Mutating an antibody Fv against cold-shock protein

The target is cold-shock protein: MANGSVDFFNDTGGYGFISTEDADEDVFFHMEDIGGADLVEGTDIEFDIEQAPKGPRATNIVRA

The starting Fv, with heavy (H:) and light (L:) chains each numbered sequentially, is: VH: EVKLEESGGGLVQPGGSMKLSCAASGFPFRKFGMDWVRQSPEKGLEWVAEILRKANGYATNYAESVKGRFTISRDDSRSVVYLQMNNLKPEDTGIYYCTGVEFMYWGQGTTLTVSS VL: DIVLTQSPASLAVSLGQRATISCRASESLKLGSIIHLNWFQQKAGQPPKFLIYAASKRGSGVPARFSGSGSGTDFSLIIHPVEEDDTAVYFCQQTVSDRDTFGGGTKLEIK

Backbone model:
């Protein structure tokens, strides 16, 4: 599991990015995959990183 | 609000060239790859090209039908993606959509007609 | 390139009933734990609208009557109960490879 924080999210669009030292680039996530309603920029999370054709994706996301 | 606005379509003769632009706003453009997708009655939706973000080296990929003729590019300072289309064929006729944020957002499209 | 075959090409469904749209891929769309299959809705005169991602997850603001299922190469979009506003063409898309592809579309009409 990797550790990071929400760098950006769009609540209306239901997506965001995670800033982490466990990857060379920001990691995309869908907000539906977190389940929390009080997500804000800077929220600490744990997650798995999977590589995808458009870049890394976060999976198994939990709040830290 | 996310907004994608294509422009540059029109009528062009076979063998001609055209450059499409897509102005993006309402999201962190630099964090996303961008795509062009076209649509025609004959072929339906057809993915055309992608350009990845700077963190992924601005890598590009093209549909086989346009490879060598089309060039996708982007200007992160202006939040614009481009599609340079050369040696156009009647088969390239269609509505060209700009799409981003993992295909979540699409512009209204710009129409390209390649005809004598 | 990965070929996506949609069936049927068109269907008519009574208001309130179930519509099932199939998408079959020529190769697996799974990469790691993620299935790279999207569904889109397109109404006349509009761009495609993002509907389902990862085969089964709804996009933000998409009504619960839309659901997706499947894995590997066989996928379904299910609309239940069908409403008048659901008249559209539906497309599947794979993003597992560097060259994305779309299915040929399925036209849904409310009879």
């Amino acid at each position: 599991m990797a550790n990071g924080s929400v760098d950006f999210f769009n609540d209306t669009g239901g997506y965001g990015f995670i800033s982490t030292e466990d990857a060379d680039e920001d990691v995309f996530f869908h907000m539906e995959d977190i389940g929390g309603a009080d997500l804000v920029e800077g929220t600490d999370i744990e997650f798995d990183i999977e590589q995808a054709p458009k870049g890394p994706r976060a999976t198994n996301i939990v709040r830290a | 609000e996310v907004k994608l606005e294509e422009s540059g379509g029109g009528l062009v003769q076979p063998g001609g060239s055209m450059k499409l632009s897509c102005a993006a706003s309402g999201f962190p453009f630099r964090k996303f790859g961008m795509d062009w997708v076209r649509q025609s009655p004959e072929k339906g939706l057809e993915w055309v090209a992608e350009i990845l973000r700077k963190a992924n080296g601005y890598a590009t990929n093209y549909a086989e039908s346009v490879k060598g003729r089309f060039t996708i590019s982007r200007d992160d300072s202006r939040s614009v993606v481009y599609l340079q289309m050369n040696n156009l064929k009647p088969e390239d006729t269609g509505i060209y959509y700009c799409t981003g944020v993992e295909f979540m957002y699409w512009g209204q499209g710009t129409t390209l007609t390649v005809s004598s | 390139d990965i070929v996506l075959t949609q069936s049927p090409a068109s269907l008519a469904v009574s208001l309130g009933q179930r519509a099932t749209i199939s998408c079959r891929a020529s190769e697996s769309l799974k990469l790691g734990s993620i299935i790279h299959l999207n569904w889109f809705q397109q109404k006349a005169g509009q761009p495609p609208k993002f509907l389902i991602y990862a085969a089964s997850k709804r996009g933000s603001g998409v009504p619960a009557r839309f659901s997706g299922s499947g894995s590997g190469t066989d996928f379904s979009l299910i609309i239940h109960p069908v409403e008048e506003d659901d008249t559209a063409v539906y497309f599947c898309q794979q993003t597992v490879s560097d060259r994305d592809t779309f299915g040929g579309g399925t036209k849904l009409e409310i009879k």

Nothing here has been measured: all structures and all effects on binding are a model's predictions.

Trial 1 is L:Arg58→His, and by the model the Fv is about as likely to bind as before. This CDR-L2 arginine only grazes target Glu32, and histidine does the same. There is no salt bridge to lose, which probably explains why the positive charge is dispensable. The starting design remains the baseline, the best design so far on which each trial is built.

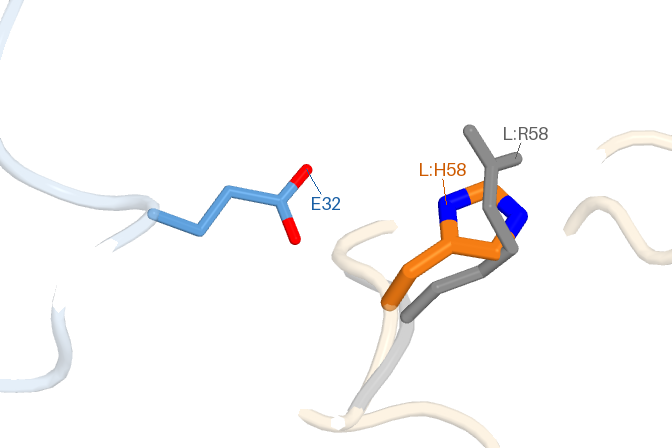
L:Arg58→His beside target Glu32, with the old side chain in gray, the new one in orange and target residues in blue. Throughout, dashed lines are the polar contacts of just the one model drawn; the description keeps to bonds found in a majority of the models.

Trial 2 combines H:Glu50→Gln with H:Tyr105→Asn, and the predicted chance of binding hardly moves. In CDR-H2, H:Glu50 forms a salt bridge with target Lys54, which the neutral glutamine only brushes. In CDR-H3, H:Tyr105 rests against target Tyr15, while asparagine finds no lasting partner. H:Met104 also loses its packing against target Gly13 and Tyr15, as does L:Ser60 against Gly13. The contacts do not explain why so many losses cost so little. Neither mutation is kept.

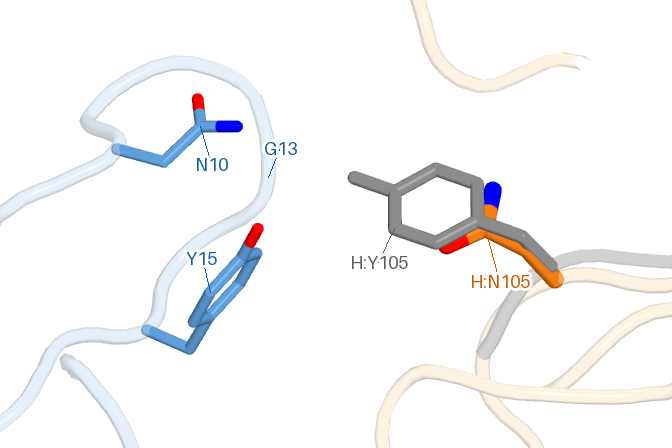
H:Tyr105→Asn with target Asn10, Gly13 and Tyr15.

Trial 3, L:Thr95→Val, leaves the design no more or less likely to bind in the model. The mutation replaces a hydroxyl with a methyl group in CDR-L3 while preserving the branched shape. Both side chains make only glancing contact with target Pro53, so the target presumably feels little of the change in polarity. The baseline stays as it is.

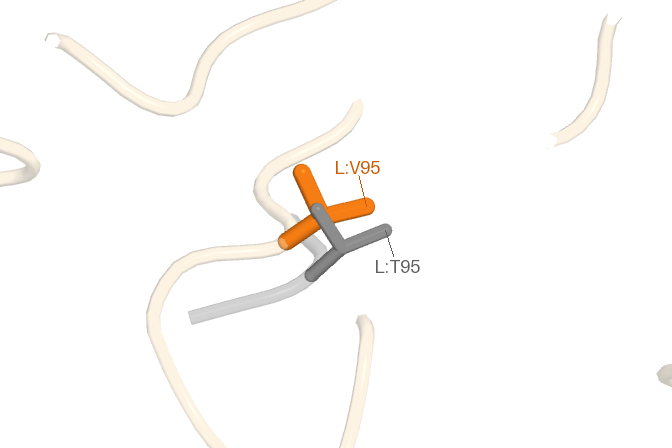
L:Thr95→Val, with no target residue near enough to be drawn.

Trial 4 is H:Phe32→Trp, which the model finds less likely to bind. This CDR-H1 phenylalanine sits against an aromatic patch made of target Tyr15, Phe17 and Phe28. With tryptophan, the model cannot settle on a reliable bound arrangement, so there are no new contacts to read. A reasonable inference is that the double ring is too bulky for the space, however well its chemistry matches. The baseline keeps phenylalanine.

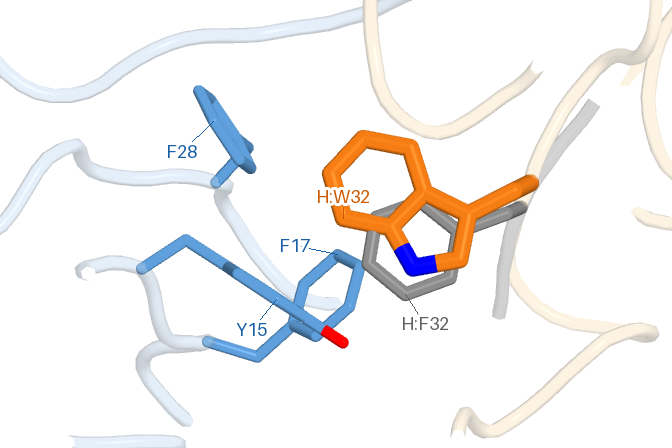
H:Phe32→Trp facing target Tyr15, Phe17 and Phe28.

Trial 5 is H:Arg53→Tyr, and the model rates this design more likely to bind. In CDR-H2, the arginine lies against target Glu25, forms a salt bridge with it and hydrogen bonds to the backbone of target Asp26. Tyrosine keeps the packing and makes a hydrogen bond to Glu25. Nearby, H:Ala55 comes into contact with Glu25, while H:Asn56 loses its hydrogen bond to it. A rigid ring with a polar tip may fit this spot better than a flexible charged chain, even at the price of a salt bridge. This becomes the baseline.

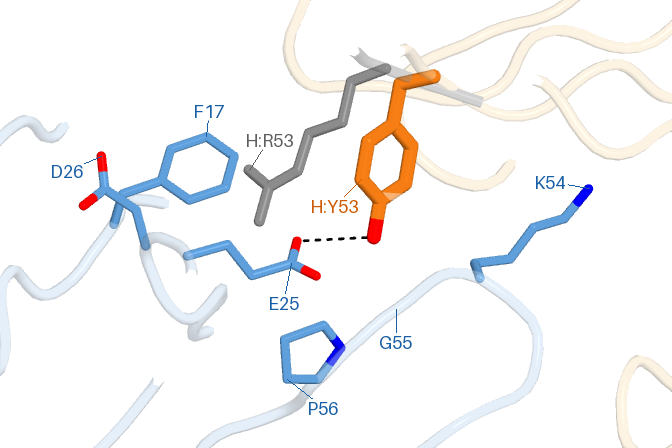
H:Arg53→Tyr among target Phe17, Glu25, Asp26, Lys54, Gly55 and Pro56.

Trial 6, H:Lys31→Leu, makes binding far less likely by the model. The CDR-H1 lysine does two jobs: its charged end pairs with target Asp7 and Asp26, and it also lies against target Phe17. Leucine could in principle supply the hydrophobic contact but has nothing to offer the aspartates, and no trustworthy complex is predicted for it. The loss of a positive charge beside these acids is the likely cause. Lysine stays.

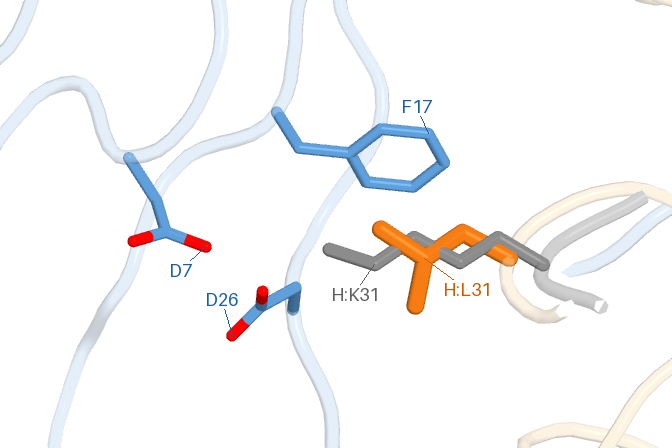
H:Lys31→Leu with target Asp7, Phe17 and Asp26.

Trial 7 is H:Asp35→Glu, and the modelled likelihood of binding is essentially unchanged. Either acid at this CDR-H1 position forms a salt bridge with target Lys54, so the site seems to tolerate an extra methylene. H:Tyr53 picks up a hydrogen bond to the backbone of that lysine, with no evident benefit. The baseline retains aspartate.

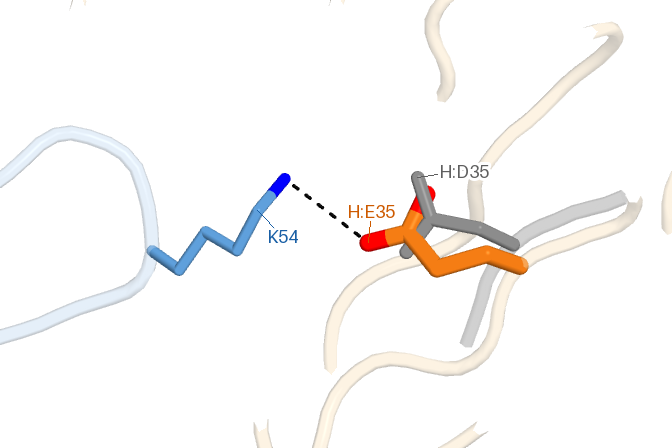
H:Asp35→Glu next to target Lys54.

Trial 8 makes the mutation L:Tyr53→Phe, which is predicted to be about as likely to bind as the baseline. This light-chain framework tyrosine leans on target His30. Phenylalanine keeps that contact and adds one with target Glu32, suggesting that the hydroxyl contributes little in this design. The mutation is not carried forward.

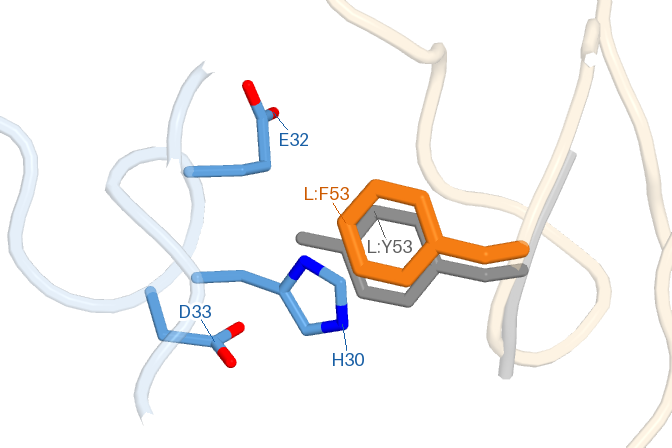
L:Tyr53→Phe with target His30, Glu32 and Asp33.

Trial 9 tries L:Tyr53→Asn at the same position, and binding becomes less likely by the model. Asparagine gives up the packing against target His30 and hydrogen bonds to target Arg57. Elsewhere, H:Tyr53 gains a hydrogen bond to the backbone of target Lys54, and L:Lys57 settles against target Glu32, but these additions do not compensate. Since phenylalanine is tolerated and asparagine is not, the ring against His30 is probably what matters. The baseline is unchanged.

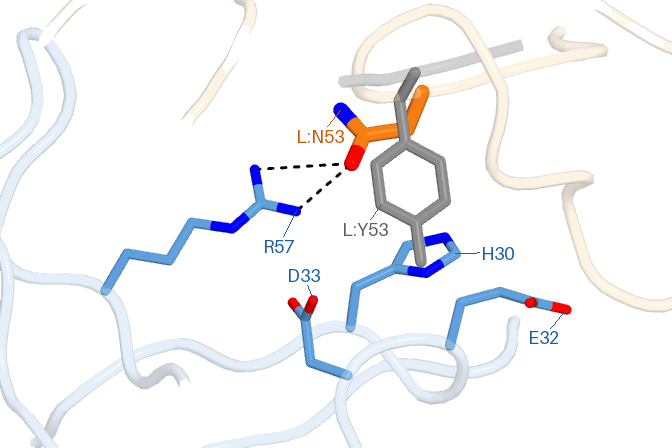
L:Tyr53→Asn with target His30, Glu32, Asp33 and Arg57.

Trial 10 pairs H:Asn56→Arg with H:Glu102→Met, and the result is more likely to bind, according to the model. In CDR-H2, H:Asn56 has no stable partner in the baseline, whereas the longer arginine reaches target Glu25 for a salt bridge and target Gln51 for a hydrogen bond. In CDR-H3, methionine preserves the glutamate's packing against target Phe28 and Lys54 but gives up its salt bridge to target Arg57. H:Lys31 also loses its salt bridge to target Asp7, and L:Leu31 its contact with target Pro53.

The gain could come from the arginine's new polar contacts, from a nonpolar side chain suiting target Phe28 better than a carboxylate, or from both. Neither mutation is tested alone, so they enter the baseline together with the credit unassigned.

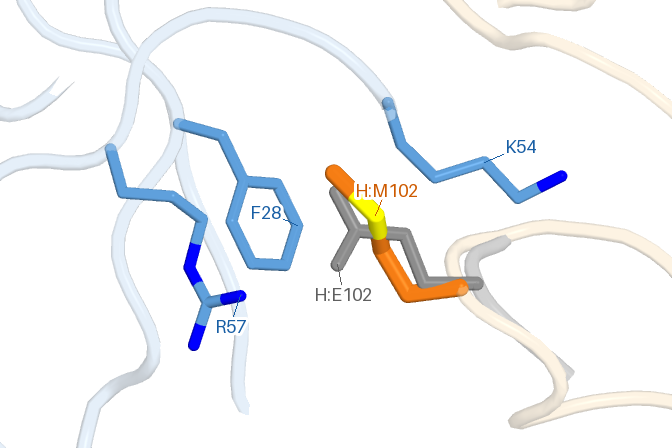
H:Glu102→Met with target Phe28, Lys54 and Arg57.

Trial 11 pairs H:Tyr53→Pro with L:Gly32→Glu, and the model finds the design far less likely to bind. Proline loses both the hydrogen bond and the packing with target Glu25, and it may also distort CDR-H2. In CDR-L1, the glycine scarcely reaches target Glu50. Glutamate presses against it, bringing two negative charges together, although it also hydrogen bonds to the backbone of target Gln51. A salt bridge between L:Asp100 and target Lys54 disappears too. Either mutation could be responsible, and both are dropped.

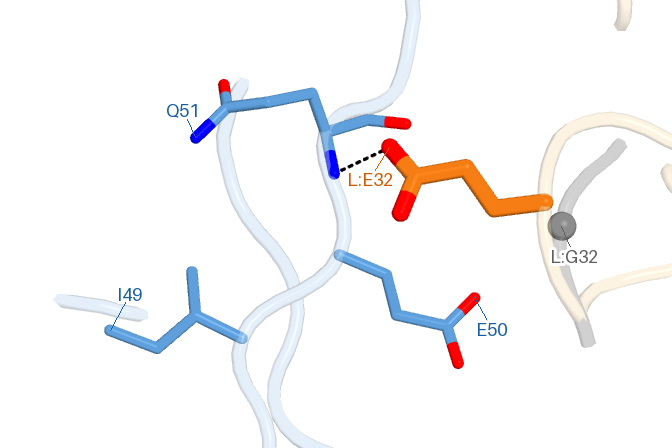
L:Gly32→Glu beside target Ile49, Glu50 and Gln51.

Trial 12 is H:Tyr53→Phe, which leaves the Fv far less likely to bind in the model. Only a hydroxyl is removed, but the hydrogen bond to target Glu25 goes with it, and the ring now merely skims target Glu25 and Lys54. H:Lys31 regains its salt bridge to target Asp7 without rescuing the design. The hydroxyl appears to anchor the ring, in contrast to L:Tyr53, where the same mutation is neutral. H:Tyr53 stays.

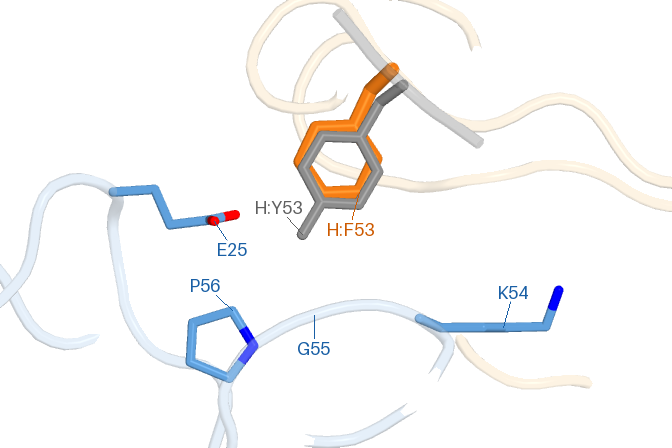
H:Tyr53→Phe with target Glu25, Lys54, Gly55 and Pro56.

Trial 13, H:Tyr53→Arg, restores the starting residue, and binding is predicted to be far less likely. Arginine recovers its packing and salt bridge with target Glu25 and its hydrogen bond to the backbone of target Asp26. H:Lys31 pairs with target Asp7 again, and L:Lys57 meets target Glu32. These contacts look favorable and do not explain the drop. The gap is wider than in trial 5, perhaps because H:Arg56 now engages Glu25 and a second arginine nearby would repel it or compete with it. The baseline keeps tyrosine.

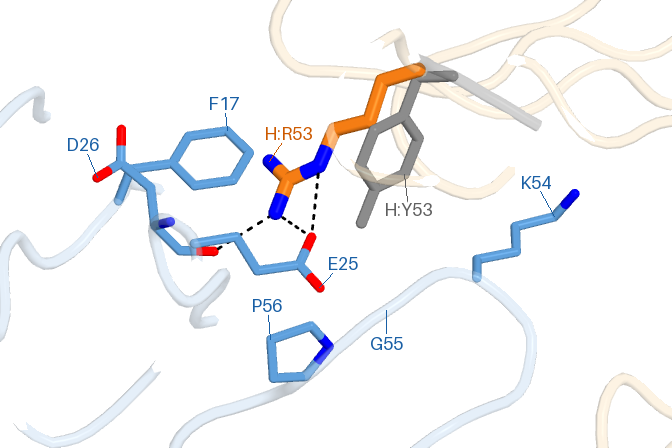
H:Tyr53→Arg among target Phe17, Glu25, Asp26, Lys54, Gly55 and Pro56.

Trial 14 combines H:Phe32→Ile with L:Ile34→His, giving a design that the model considers less likely to bind. Within the target's aromatic patch, H:Ile32 holds on to Phe17 but loses Tyr15 and Phe28. In CDR-L1, L:Ile34 lies across target Glu50, Arg57 and Thr59, while histidine packs only against Thr59 and hydrogen bonds to Glu50. Elsewhere H:Pro28 reaches target Phe17, H:Lys31 pairs with target Asp7 and H:Tyr53 bonds to the backbone of target Lys54. Poorer packing at either mutated site may outweigh these gains, but the two cannot be separated. Neither is kept.

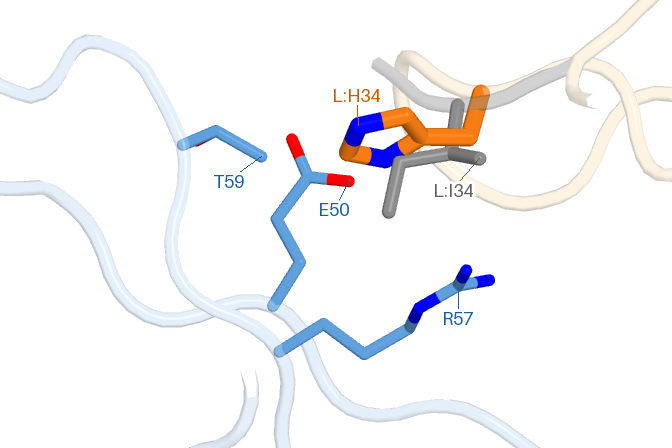
L:Ile34→His with target Glu50, Arg57 and Thr59.

Trial 15 is H:Phe32→Leu alone, and by the model it makes binding more likely. Leucine lets go of target Tyr15 but stays against both Phe17 and Phe28. Around it, H:Met104 regains contact with target Tyr15, L:Ser60 with target Gly13, and H:Lys31 its salt bridge with target Asp7. A smaller hydrophobic side chain may let the neighboring loops seat better, which would fit the poor showing of tryptophan. Isoleucine is the same size but branches nearer the backbone and misses Phe28, though its trial includes a second mutation. Leucine joins the baseline.

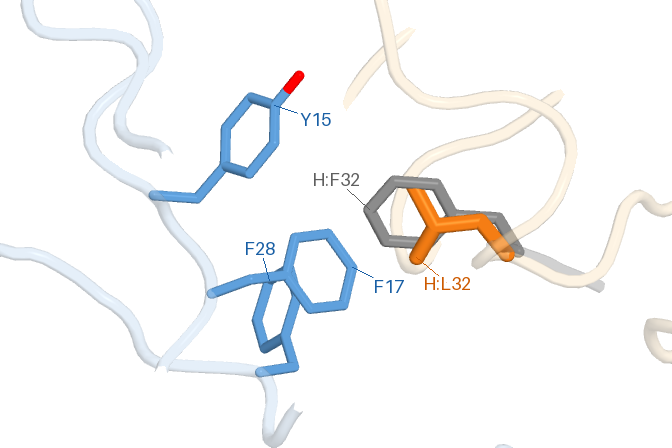
H:Phe32→Leu facing target Tyr15, Phe17 and Phe28.

Trial 16 is L:Asp100→Glu, and the predicted likelihood of binding stays level. Both acids at this CDR-L3 position form a salt bridge with target Lys54. As with H:Asp35, the flexible lysine can probably accommodate either length. Aspartate is retained.

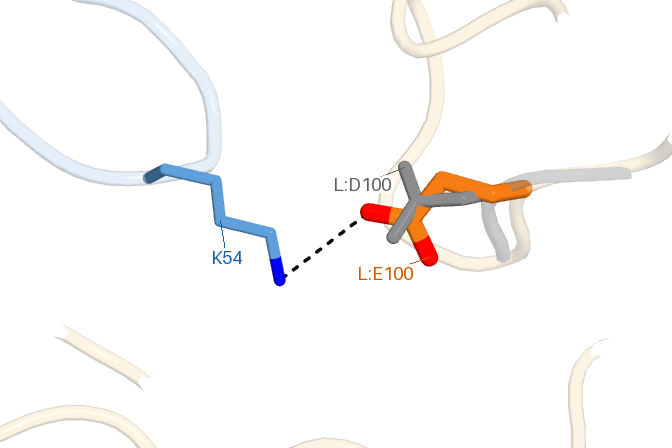
L:Asp100→Glu next to target Lys54.

The best design overall comes from trial 15 and carries H:Phe32→Leu, H:Arg53→Tyr, H:Asn56→Arg and H:Glu102→Met. By the model it is far more likely to bind than the starting Fv, and its interface is predicted with confidence.

Its sequence is: VH: EVKLEESGGGLVQPGGSMKLSCAASGFPFRKLGMDWVRQSPEKGLEWVAEILYKARGYATNYAESVKGRFTISRDDSRSVVYLQMNNLKPEDTGIYYCTGVMFMYWGQGTTLTVSS VL: DIVLTQSPASLAVSLGQRATISCRASESLKLGSIIHLNWFQQKAGQPPKFLIYAASKRGSGVPARFSGSGSGTDFSLIIHPVEEDDTAVYFCQQTVSDRDTFGGGTKLEIK

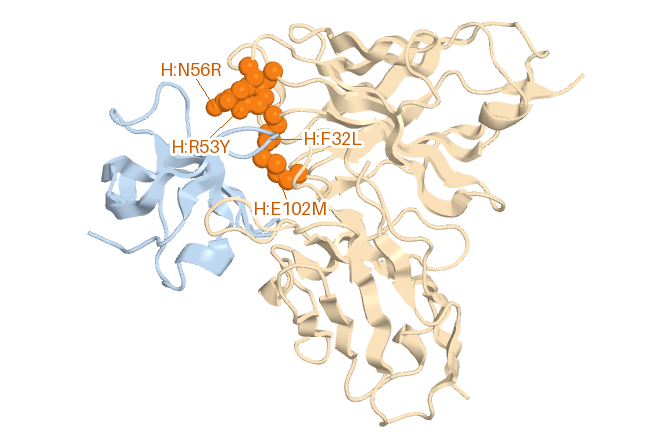
The whole final complex, with the target in pale blue, the binder in pale orange and the side chains that differ from the start as orange spheres.

The predictions favor a binder that covers the target's aromatic patch with well-fitted hydrophobic side chains. H:Leu32 meets target Phe17 and Phe28, while H:Pro28, H:Val101, H:Met102 and H:Met104 extend the cover across the patch to target Phe8 and Tyr15. For the target's neighboring acids, they favor a positive charge at H:31, facing Asp7 and Asp26, and a tyrosine at H:53, with its hydroxyl on Glu25. H:Arg56, also on Glu25, is supported only as a pair with H:Met102. An aromatic ring at L:53 suits target His30. Target Lys54 is met by H:Asp35, H:Glu50 and L:Asp100, where lengthening either aspartate gains nothing and the H:Glu50 charge appears expendable.

The predictions argue against tryptophan at H:32, leucine in place of H:Lys31, phenylalanine or arginine in place of H:Tyr53, and a small polar residue at L:53. Proline at H:53, an acid at L:32 beside target Glu50, isoleucine at H:32 and histidine at L:34 are also suspect, though the evidence against them comes only from paired mutations.